Researcher: The target is a putative addiction module antidote protein from Moraxella.

Target sequence: MKTPTEFNVFDYFDTDDEILDYLNDCYNDADERLFVSAIGHLMKKKGVAEVSRLTGLNRESLYKTINGTTSPSWDTMMRILKALDIGFTIKFNQHDACHAYNA

Starting nanobody, numbered sequentially along the chain: QVQLQESGGGLVQAGGSLRLSCAASGSTSGIDFMGWYRQAPGKQREFVAISYGGDTVYAGSVKGRFTISRDNAKNTVYLQMNSLEPEDTAVYYCNVKQGGVKYWGQGTQVTVSA

Structure prediction before any mutation:
């Protein structure tokens, strides 16, 4: 099989809803590294140089995140998410503890 | 233009397996992504799986149960669906992406009974 141009899952999706659904799947996966990998693909799509500029993080550090070489700190991840215009809302998961905290 | 023909749908009991096939014909050079979506009654169409070169990606709800593969000599993509659950009941749509444009099949019904 001839190898296509560089794989990026976000070249497949056509809508923001599809992108968000995929990101949520990755975030909720048992493998914590899936979400970081997905964020790496979004960084490559936006441009690593631009993310470096927006976050103040050097390109080498960002490439380590993209390649899965290191787990980024929470501070690093939040800077990257902000540069990508990604936010999230905290909620309780339903299947384990629905209303368990509300007596 | 690219034409897509799905096959392999049907009725199966929970825990069972099905294998879907989708053959692409017409102007097939330059197809990048081949993939599957599904649409359950009353719901929006949702992503299931894609293949791009040697890479595959799955929706979280099917990971570990479904396997996508392709035979480039036949321009055919497959979806092996194992450990089927009633929630997998849907019309399954094949698609390809070529030159930034998605082409869709007509769909094949998969029904999983309890």
């Amino acid at each position: 099989m001839k190898t296509p141009t560089e794989f990026n899952v976000f070249d497949y999706f056509d809508t923001d809803d599809e992108i968000l659904d995929y990101l949520n799947d990755c975030y909720n996966d048992a493998d914590e590294r899936l979400f970081v990998s997905a964020i790496g693909h979004l960084m490559k799509k936006k441009g690593v140089a631009e993310v470096s500029r927006l976050t103040g993080l050097n390109r080498e550090s960002l490439y380590k995140t993209i390649n899965g070489t290191t787990s980024p700190s929470w501070d690093t991840m939040m800077r990257i998410l902000k540069a990508l215009d990604i936010g999230f809302t905290i909620k309780f998961n339903q299947h384990d503890a629905c209303h368990a905290y509300n007596a | 233009q690219v034409q897509l023909q799905e096959s392999g749908g049907g009725l199966v009991q929970a825990g069972g397996s099905l294998r879907l096939s989708c053959a692409a014909s017409g102007s097939t050079s330059g197809i990048d992504f081949m993939g599957w979506y599904r649409q359950a009654p009353g719901k929006q169409r949702e992503f299931v799986a894609i293949s791009y070169g040697g890479d595959t990606v799955y929706a979280g709800s099917v990971k570990g149960r479904f396997t996508i593969s392709r035979d480039n000599a036949k321009n055919t993509v497959y979806l092996q669906m194992n450990s089927l659950e009633p929630e997998d009941t849907a019309v399954y749509y094949c698609n390809v992406k070529q030159g930034g444009v998605k082409y869709w099949g007509q769909g094949t019904q998969v029904t999983v009974s309890a």

Modeller: Every structure and outcome here is a computed prediction, and none is a measurement.

Researcher: True or false: the binder replacements Tyr52 to Lys and Asn95 to Asp would boost affinity for the target.

Modeller: True, predicted affinity goes up, and this variant becomes the incumbent. In CDR2, Lys52 still lies against target Phe7 but gives up the tyrosine's contact with target Thr5, while binder Ile50 now reaches Phe7. In CDR3, Asp95 hydrogen-bonds to target Tyr12, as Asn did. Lysine may suit this acidic surface, but neither replacement can take sole credit.

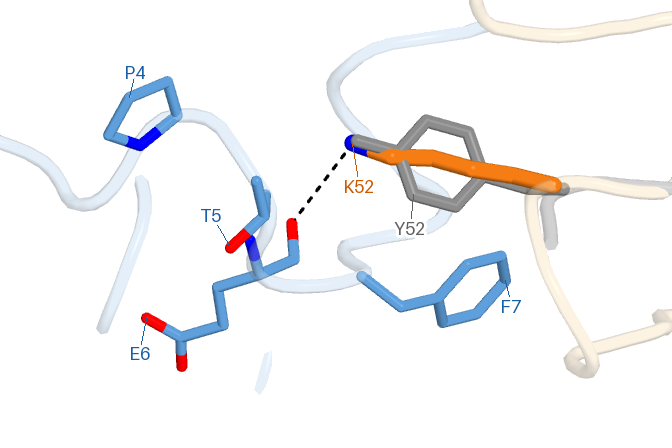
Tyr52 to Lys near target Thr5, Glu6 and Phe7, with the old side chain gray, the new one orange and target residues blue. Throughout, dashed lines are the polar contacts of just the one model drawn; the text follows the consensus of the predictions, so the two can differ.

Researcher: Is binding worse or better with Phe33 to Tyr and Lys97 to Pro?

Modeller: Far worse in the prediction, with no reliable binding arrangement. In the incumbent, CDR1's Phe33 rests against target Phe7, Asp11 and Tyr12. CDR3's Lys97 forms a salt bridge with target Asp14 and hydrogen-bonds to the backbone of Asp11 and Tyr12, which proline cannot do. Either replacement could contribute.

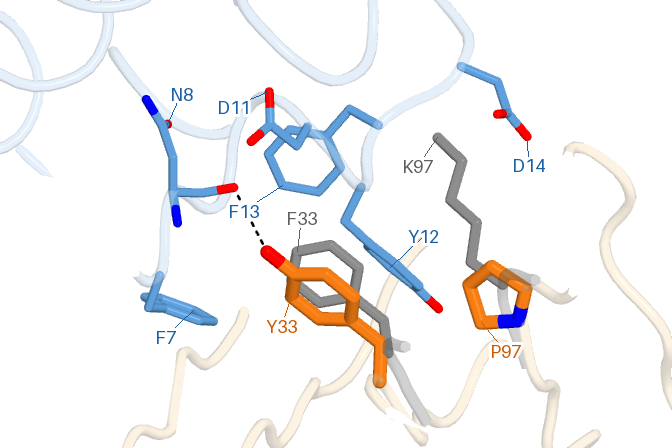
Phe33 to Tyr and Lys97 to Pro near target Phe7, Asp11, Tyr12 and Asp14.

Researcher: Do Lys52 to Arg and Val57 to Ala hurt binding?

Modeller: No, predicted binding is essentially unchanged, so the incumbent stays. Arg52 keeps target Phe7 and adds hydrogen bonds to the backbone of Thr5 and Glu6. Also in CDR2, the smaller Ala57 loses target Phe7 and Val9, retaining only Tyr22. Gain and loss may cancel.

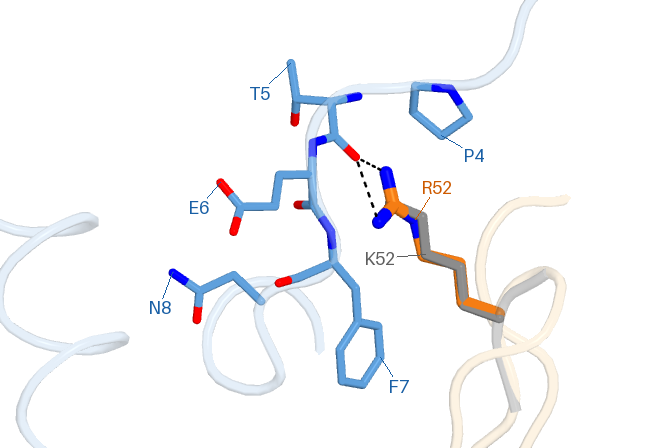
Lys52 to Arg near target Thr5, Glu6 and Phe7.

Researcher: Give me a call on Lys52 to Arg with Lys97 to Pro: keep, cut, or indifferent?

Modeller: Cut; modelled binding worsens. Arg52 touches target Thr5 and Phe7 and bonds to the Glu6 backbone. Pro97 still meets target Tyr12 but loses the backbone hydrogen bonds and the Asp14 salt bridge. Since arginine was tolerated in the previous variant, proline is the likelier cause.

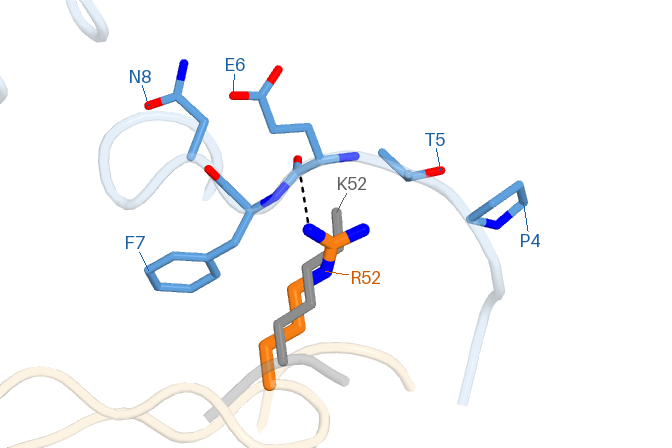
Lys52 to Arg near target Thr5, Glu6 and Phe7.

Researcher: Which direction does binding move with Asp95 to Asn and Lys102 to Ile?

Modeller: Sharply downward in the prediction, with no dependable placement. CDR3's Lys102 forms salt bridges with target Asp14 and Glu18 and bonds to the Tyr12 backbone, none of which an isoleucine side chain can do. Asn95 bonded to Tyr12 in the starting design, so I mainly suspect the lost lysine.

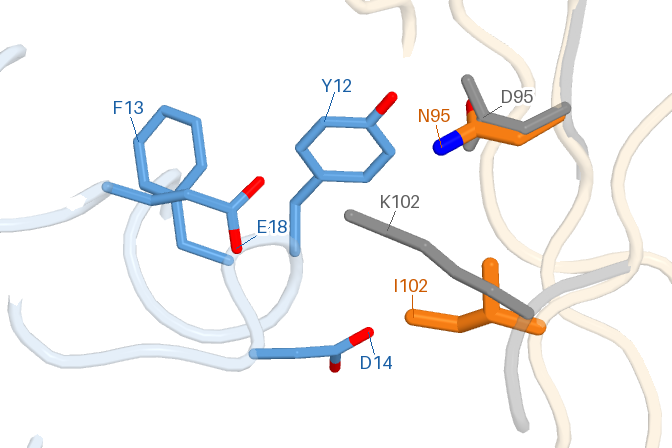
Lys102 to Ile and Asp95 to Asn, laid onto the incumbent's pose, near target Tyr12, Asp14 and Glu18.

Researcher: Would Ile31 to Asp with Ile50 to Leu be considered affinity-maturing?

Modeller: Yes, predicted affinity matures, and this is the new incumbent. In CDR1, Ile31 had no lasting contact, whereas Asp31 sits against target Pro4 and hydrogen-bonds to Thr5 and its backbone. Binder Lys52 also gains a bond to that backbone. In CDR2, Leu50 touches target Phe7 and Tyr12, as isoleucine did. The polar contacts may help, though a better leucine fit is also possible.

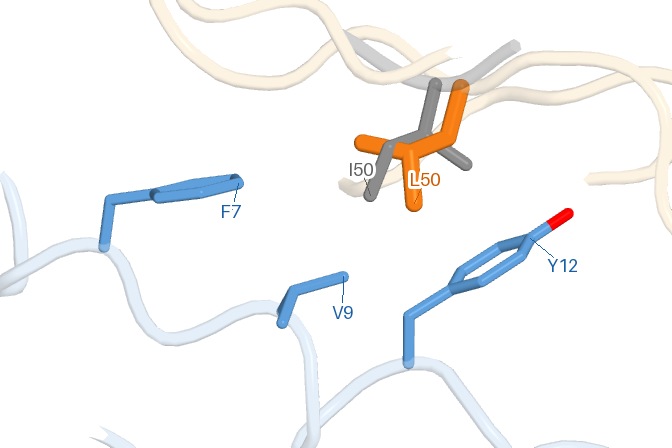
Ile50 to Leu near target Phe7, Val9 and Tyr12.

Researcher: True or false: Lys52 to Glu and Asp95 to Ala would boost affinity.

Modeller: False; computed affinity falls steeply. Glu52 keeps target Phe7 but loses its bonds to Thr5, and so does binder Asp31. Ala95 cannot hydrogen-bond to target Tyr12 and only grazes it, and binder Lys97 lets go of the Tyr12 backbone. A negative charge near target Glu6 may add to the damage.

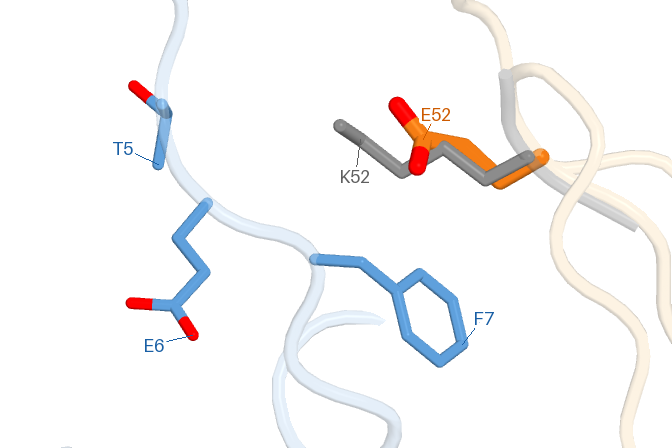
Lys52 to Glu near target Thr5, Glu6 and Phe7.

Researcher: Is binding worse or better with Leu50 to Ile and Val57 to Arg?

Modeller: Neither; it is predicted to be about the same, so the incumbent holds. Ile50 keeps target Phe7 and Tyr12. Arg57 preserves valine's contacts with target Phe7, Val9 and Tyr22, presumably through its hydrocarbon stem, and adds a hydrogen bond to Tyr22 without net benefit.

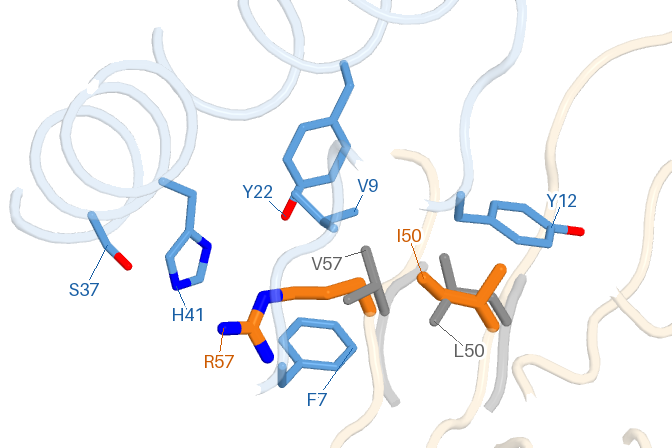
Val57 to Arg and Leu50 to Ile near target Phe7, Val9, Tyr12 and Tyr22.

Researcher: Do Asp31 to Asn and Leu50 to Gly hurt binding?

Modeller: Yes, they hurt predicted binding badly. Asn31 loses its hold on target Pro4 and Thr5. Gly50 loses target Phe7 and scarcely reaches Tyr12, probably leaving a hollow beside the aromatic rings that leucine covered.

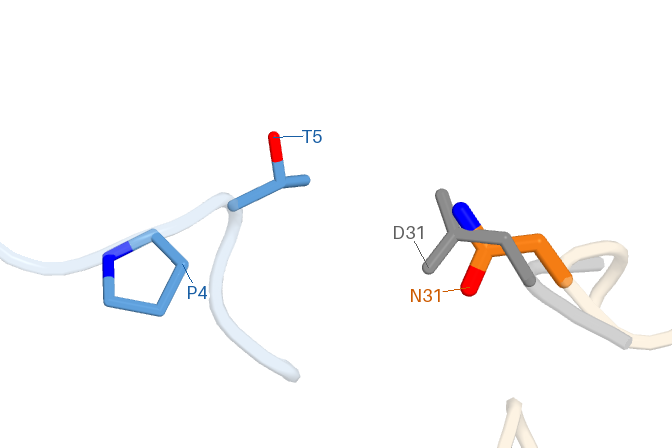
Asp31 to Asn near target Pro4 and Thr5.

Researcher: Keep, cut, or indifferent on Gly35 to Tyr with Val57 to Tyr?

Modeller: Cut; expected binding is far worse, and no convincing complex emerges. CDR1's Gly35 just brushes target Tyr12, while Val57 fits against target Phe7, Val9 and Tyr22. A rigid ring may crowd either site, although position 57 had room for flexible arginine.

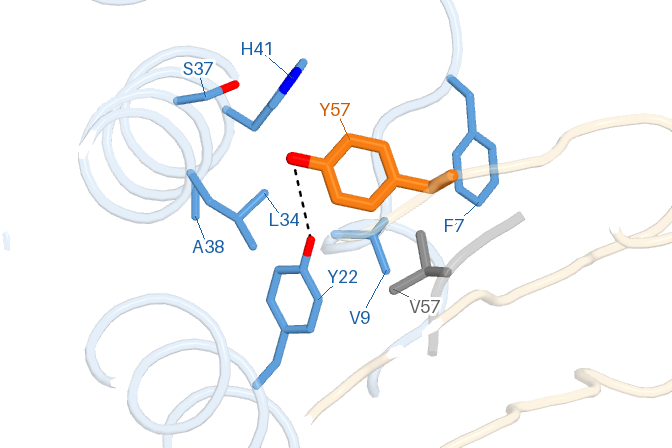
Val57 to Tyr near target Phe7, Val9 and Tyr22.

Researcher: Which direction does binding move with Phe33 to Trp and Asp95 to Phe?

Modeller: Far downward in the model, again without a trustworthy arrangement. Both original residues touch target Tyr12, and both replacements are bulkier. Crowding is plausible, and phenylalanine cannot make aspartate's hydrogen bond.

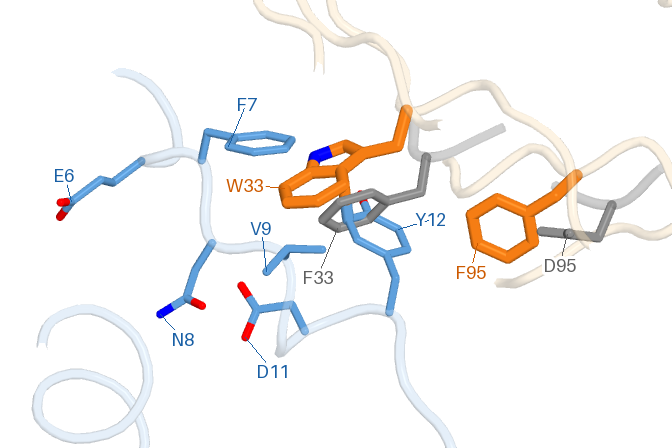
Phe33 to Trp and Asp95 to Phe near target Phe7, Asp11 and Tyr12.

Researcher: Would Phe33 to Leu with Asp95 to Glu count as affinity-maturing?

Modeller: No, predicted affinity erodes severely, and the binder's placement is uncertain. Leucine stays hydrophobic but lacks the flat ring that met target Phe7 and Tyr12. Glutamate keeps the charge but may be too long for the Tyr12 hydrogen bond. Shape seems to matter for at least one of them.

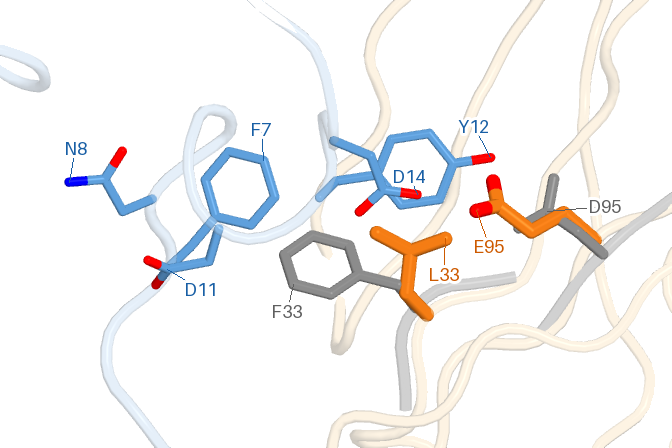
Phe33 to Leu and Asp95 to Glu, laid onto the incumbent's pose, near target Phe7, Asp11 and Tyr12.

Researcher: True or false: Asp31 to Ser and Ala59 to Asn would boost affinity.

Modeller: False; predicted affinity stays about level, and the incumbent remains. Ser31 loses target Pro4 and Thr5, and binder Lys52 loses the Thr5 backbone. CDR2's Asn59, like alanine, hardly meets target Asp25. The contacts don't explain the lack of a penalty, but it suggests Asp31 is dispensable.

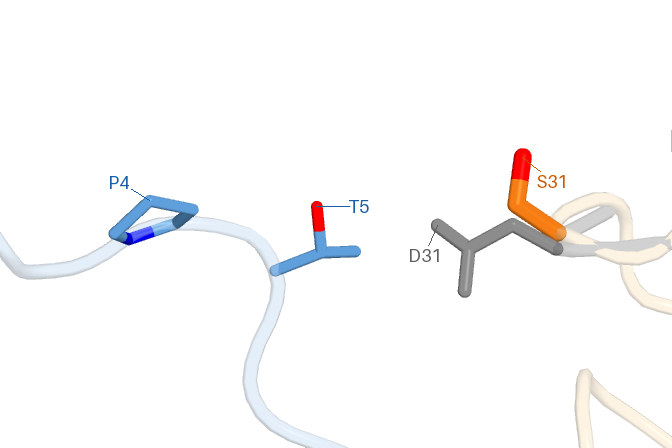
Asp31 to Ser near target Pro4 and Thr5.

Researcher: Is binding worse or better with Phe33 to Gly and Asp95 to Tyr?

Modeller: Much worse, as modelled. Gly33 loses target Phe7 and Asp11, Tyr95 makes no hydrogen bond, and both only skim target Tyr12. Binder Lys52 now touches Tyr12, but framework residues Tyr37 and Phe47 lose it, and Asp31 loses the target Thr5 backbone. The pocket around Tyr12 appears disrupted.

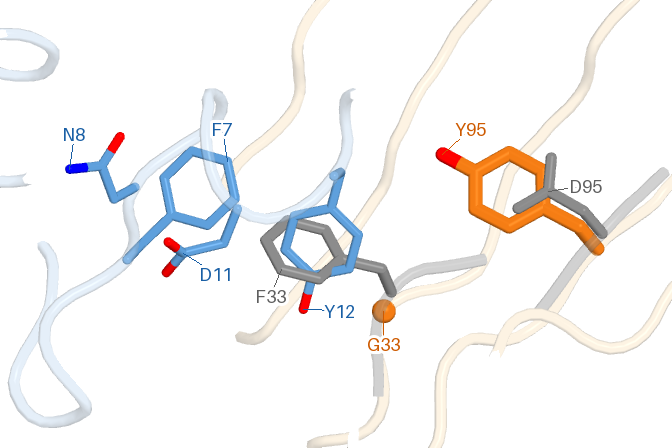
Phe33 to Gly and Asp95 to Tyr near target Phe7, Asp11 and Tyr12.

Researcher: Do Gly35 to Ser and Leu50 to Tyr hurt binding?

Modeller: Yes, predicted binding suffers greatly, with no credible docked arrangement. Both positions border target Tyr12, and Leu50 also meets Phe7. Both replacements add bulk and a hydroxyl, which this space may not accommodate.

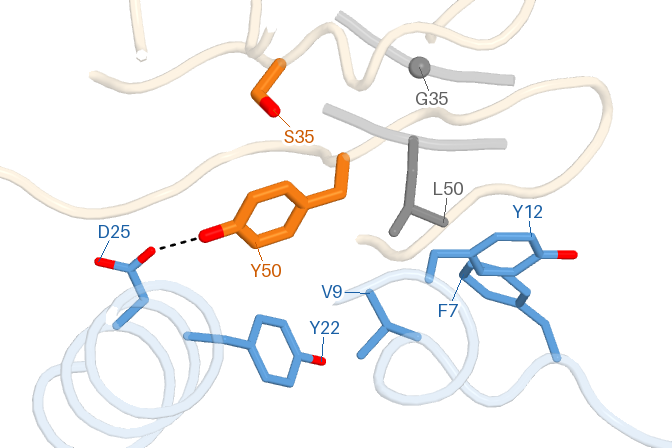
Leu50 to Tyr and Gly35 to Ser near target Phe7, Val9 and Tyr12.

Researcher: Your call on Asp31 to His with Phe33 to Asn?

Modeller: Cut; computed binding worsens. His31 loses target Pro4 and Thr5, and binder Lys52 loses the Thr5 backbone. Asn33 keeps target Tyr12 but not Phe7 or Asp11. The Ser31 variant shed the same Thr5 contacts at no cost, which points toward the missing phenylalanine.

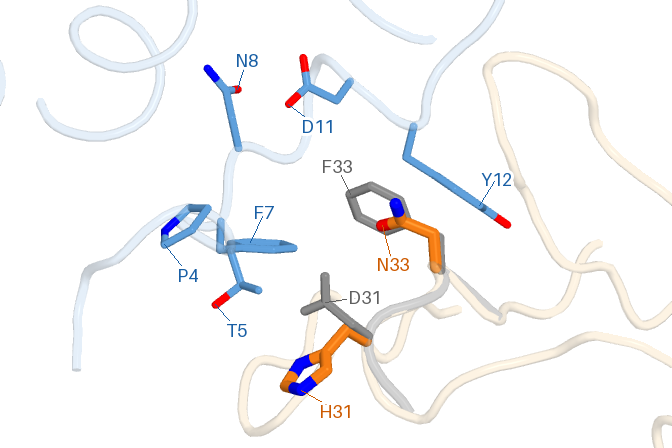
Phe33 to Asn and Asp31 to His near target Thr5, Phe7, Asp11 and Tyr12.

Researcher: Which direction does binding move with Gly35 to Pro and Lys102 to His?

Modeller: Steeply downward in the prediction. Both new residues lie against target Tyr12, but His102 loses the bond to its backbone and the salt bridges to Asp14 and Glu18. Binder Tyr37 also loses its hydrogen bond to Glu18, and Asp31 its bonds to target Thr5. Histidine is probably too short and weakly charged, and proline may distort the binder's backbone.

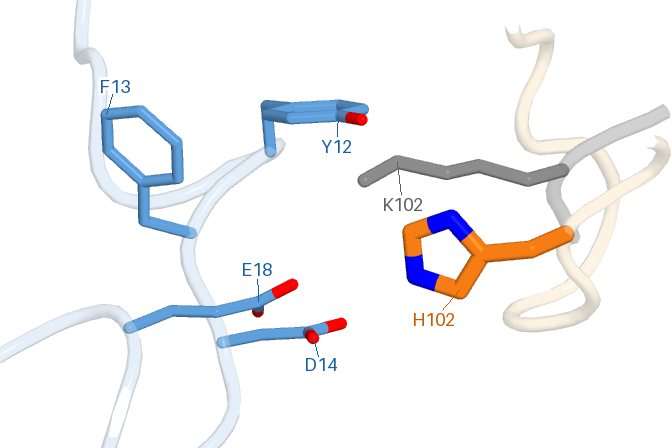
Lys102 to His near target Tyr12, Asp14 and Glu18.

Researcher: Which design is best overall?

Modeller: The incumbent, carrying Ile31 to Asp, Ile50 to Leu, Tyr52 to Lys and Asn95 to Asp. It is predicted to bind far better than the start, with moderate confidence in the interface.

Final sequence: QVQLQESGGGLVQAGGSLRLSCAASGSTSGDDFMGWYRQAPGKQREFVALSKGGDTVYAGSVKGRFTISRDNAKNTVYLQMNSLEPEDTAVYYCDVKQGGVKYWGQGTQVTVSA

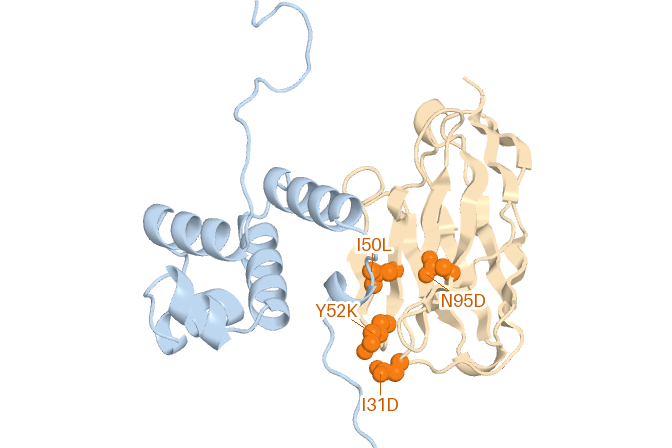
The whole final complex, with the target pale blue, the binder pale orange and side chains that differ from the start as orange spheres.

Researcher: What does this target want from a binder?

Modeller: The predictions favor a close fit around target Tyr12 and Phe7, with positive charges facing the acidic residues nearby. The binder supplies that fit with Phe33, leucine or isoleucine at 50, framework Tyr37 and Phe47, and a short hydrogen-bonding residue such as aspartate at 95. Lys97 and Lys102 engage target Asp14, and Lys102 also reaches Glu18. Lysine or arginine suits position 52, while 31, 57 and 59 appear more forgiving.

The predictions argue against replacing Phe33 or Gly35, putting glycine or tyrosine at 50, placing an acid at 52, changing the size of residue 95, or removing either CDR3 lysine. Because every variant paired its replacements, these individual preferences remain inferences.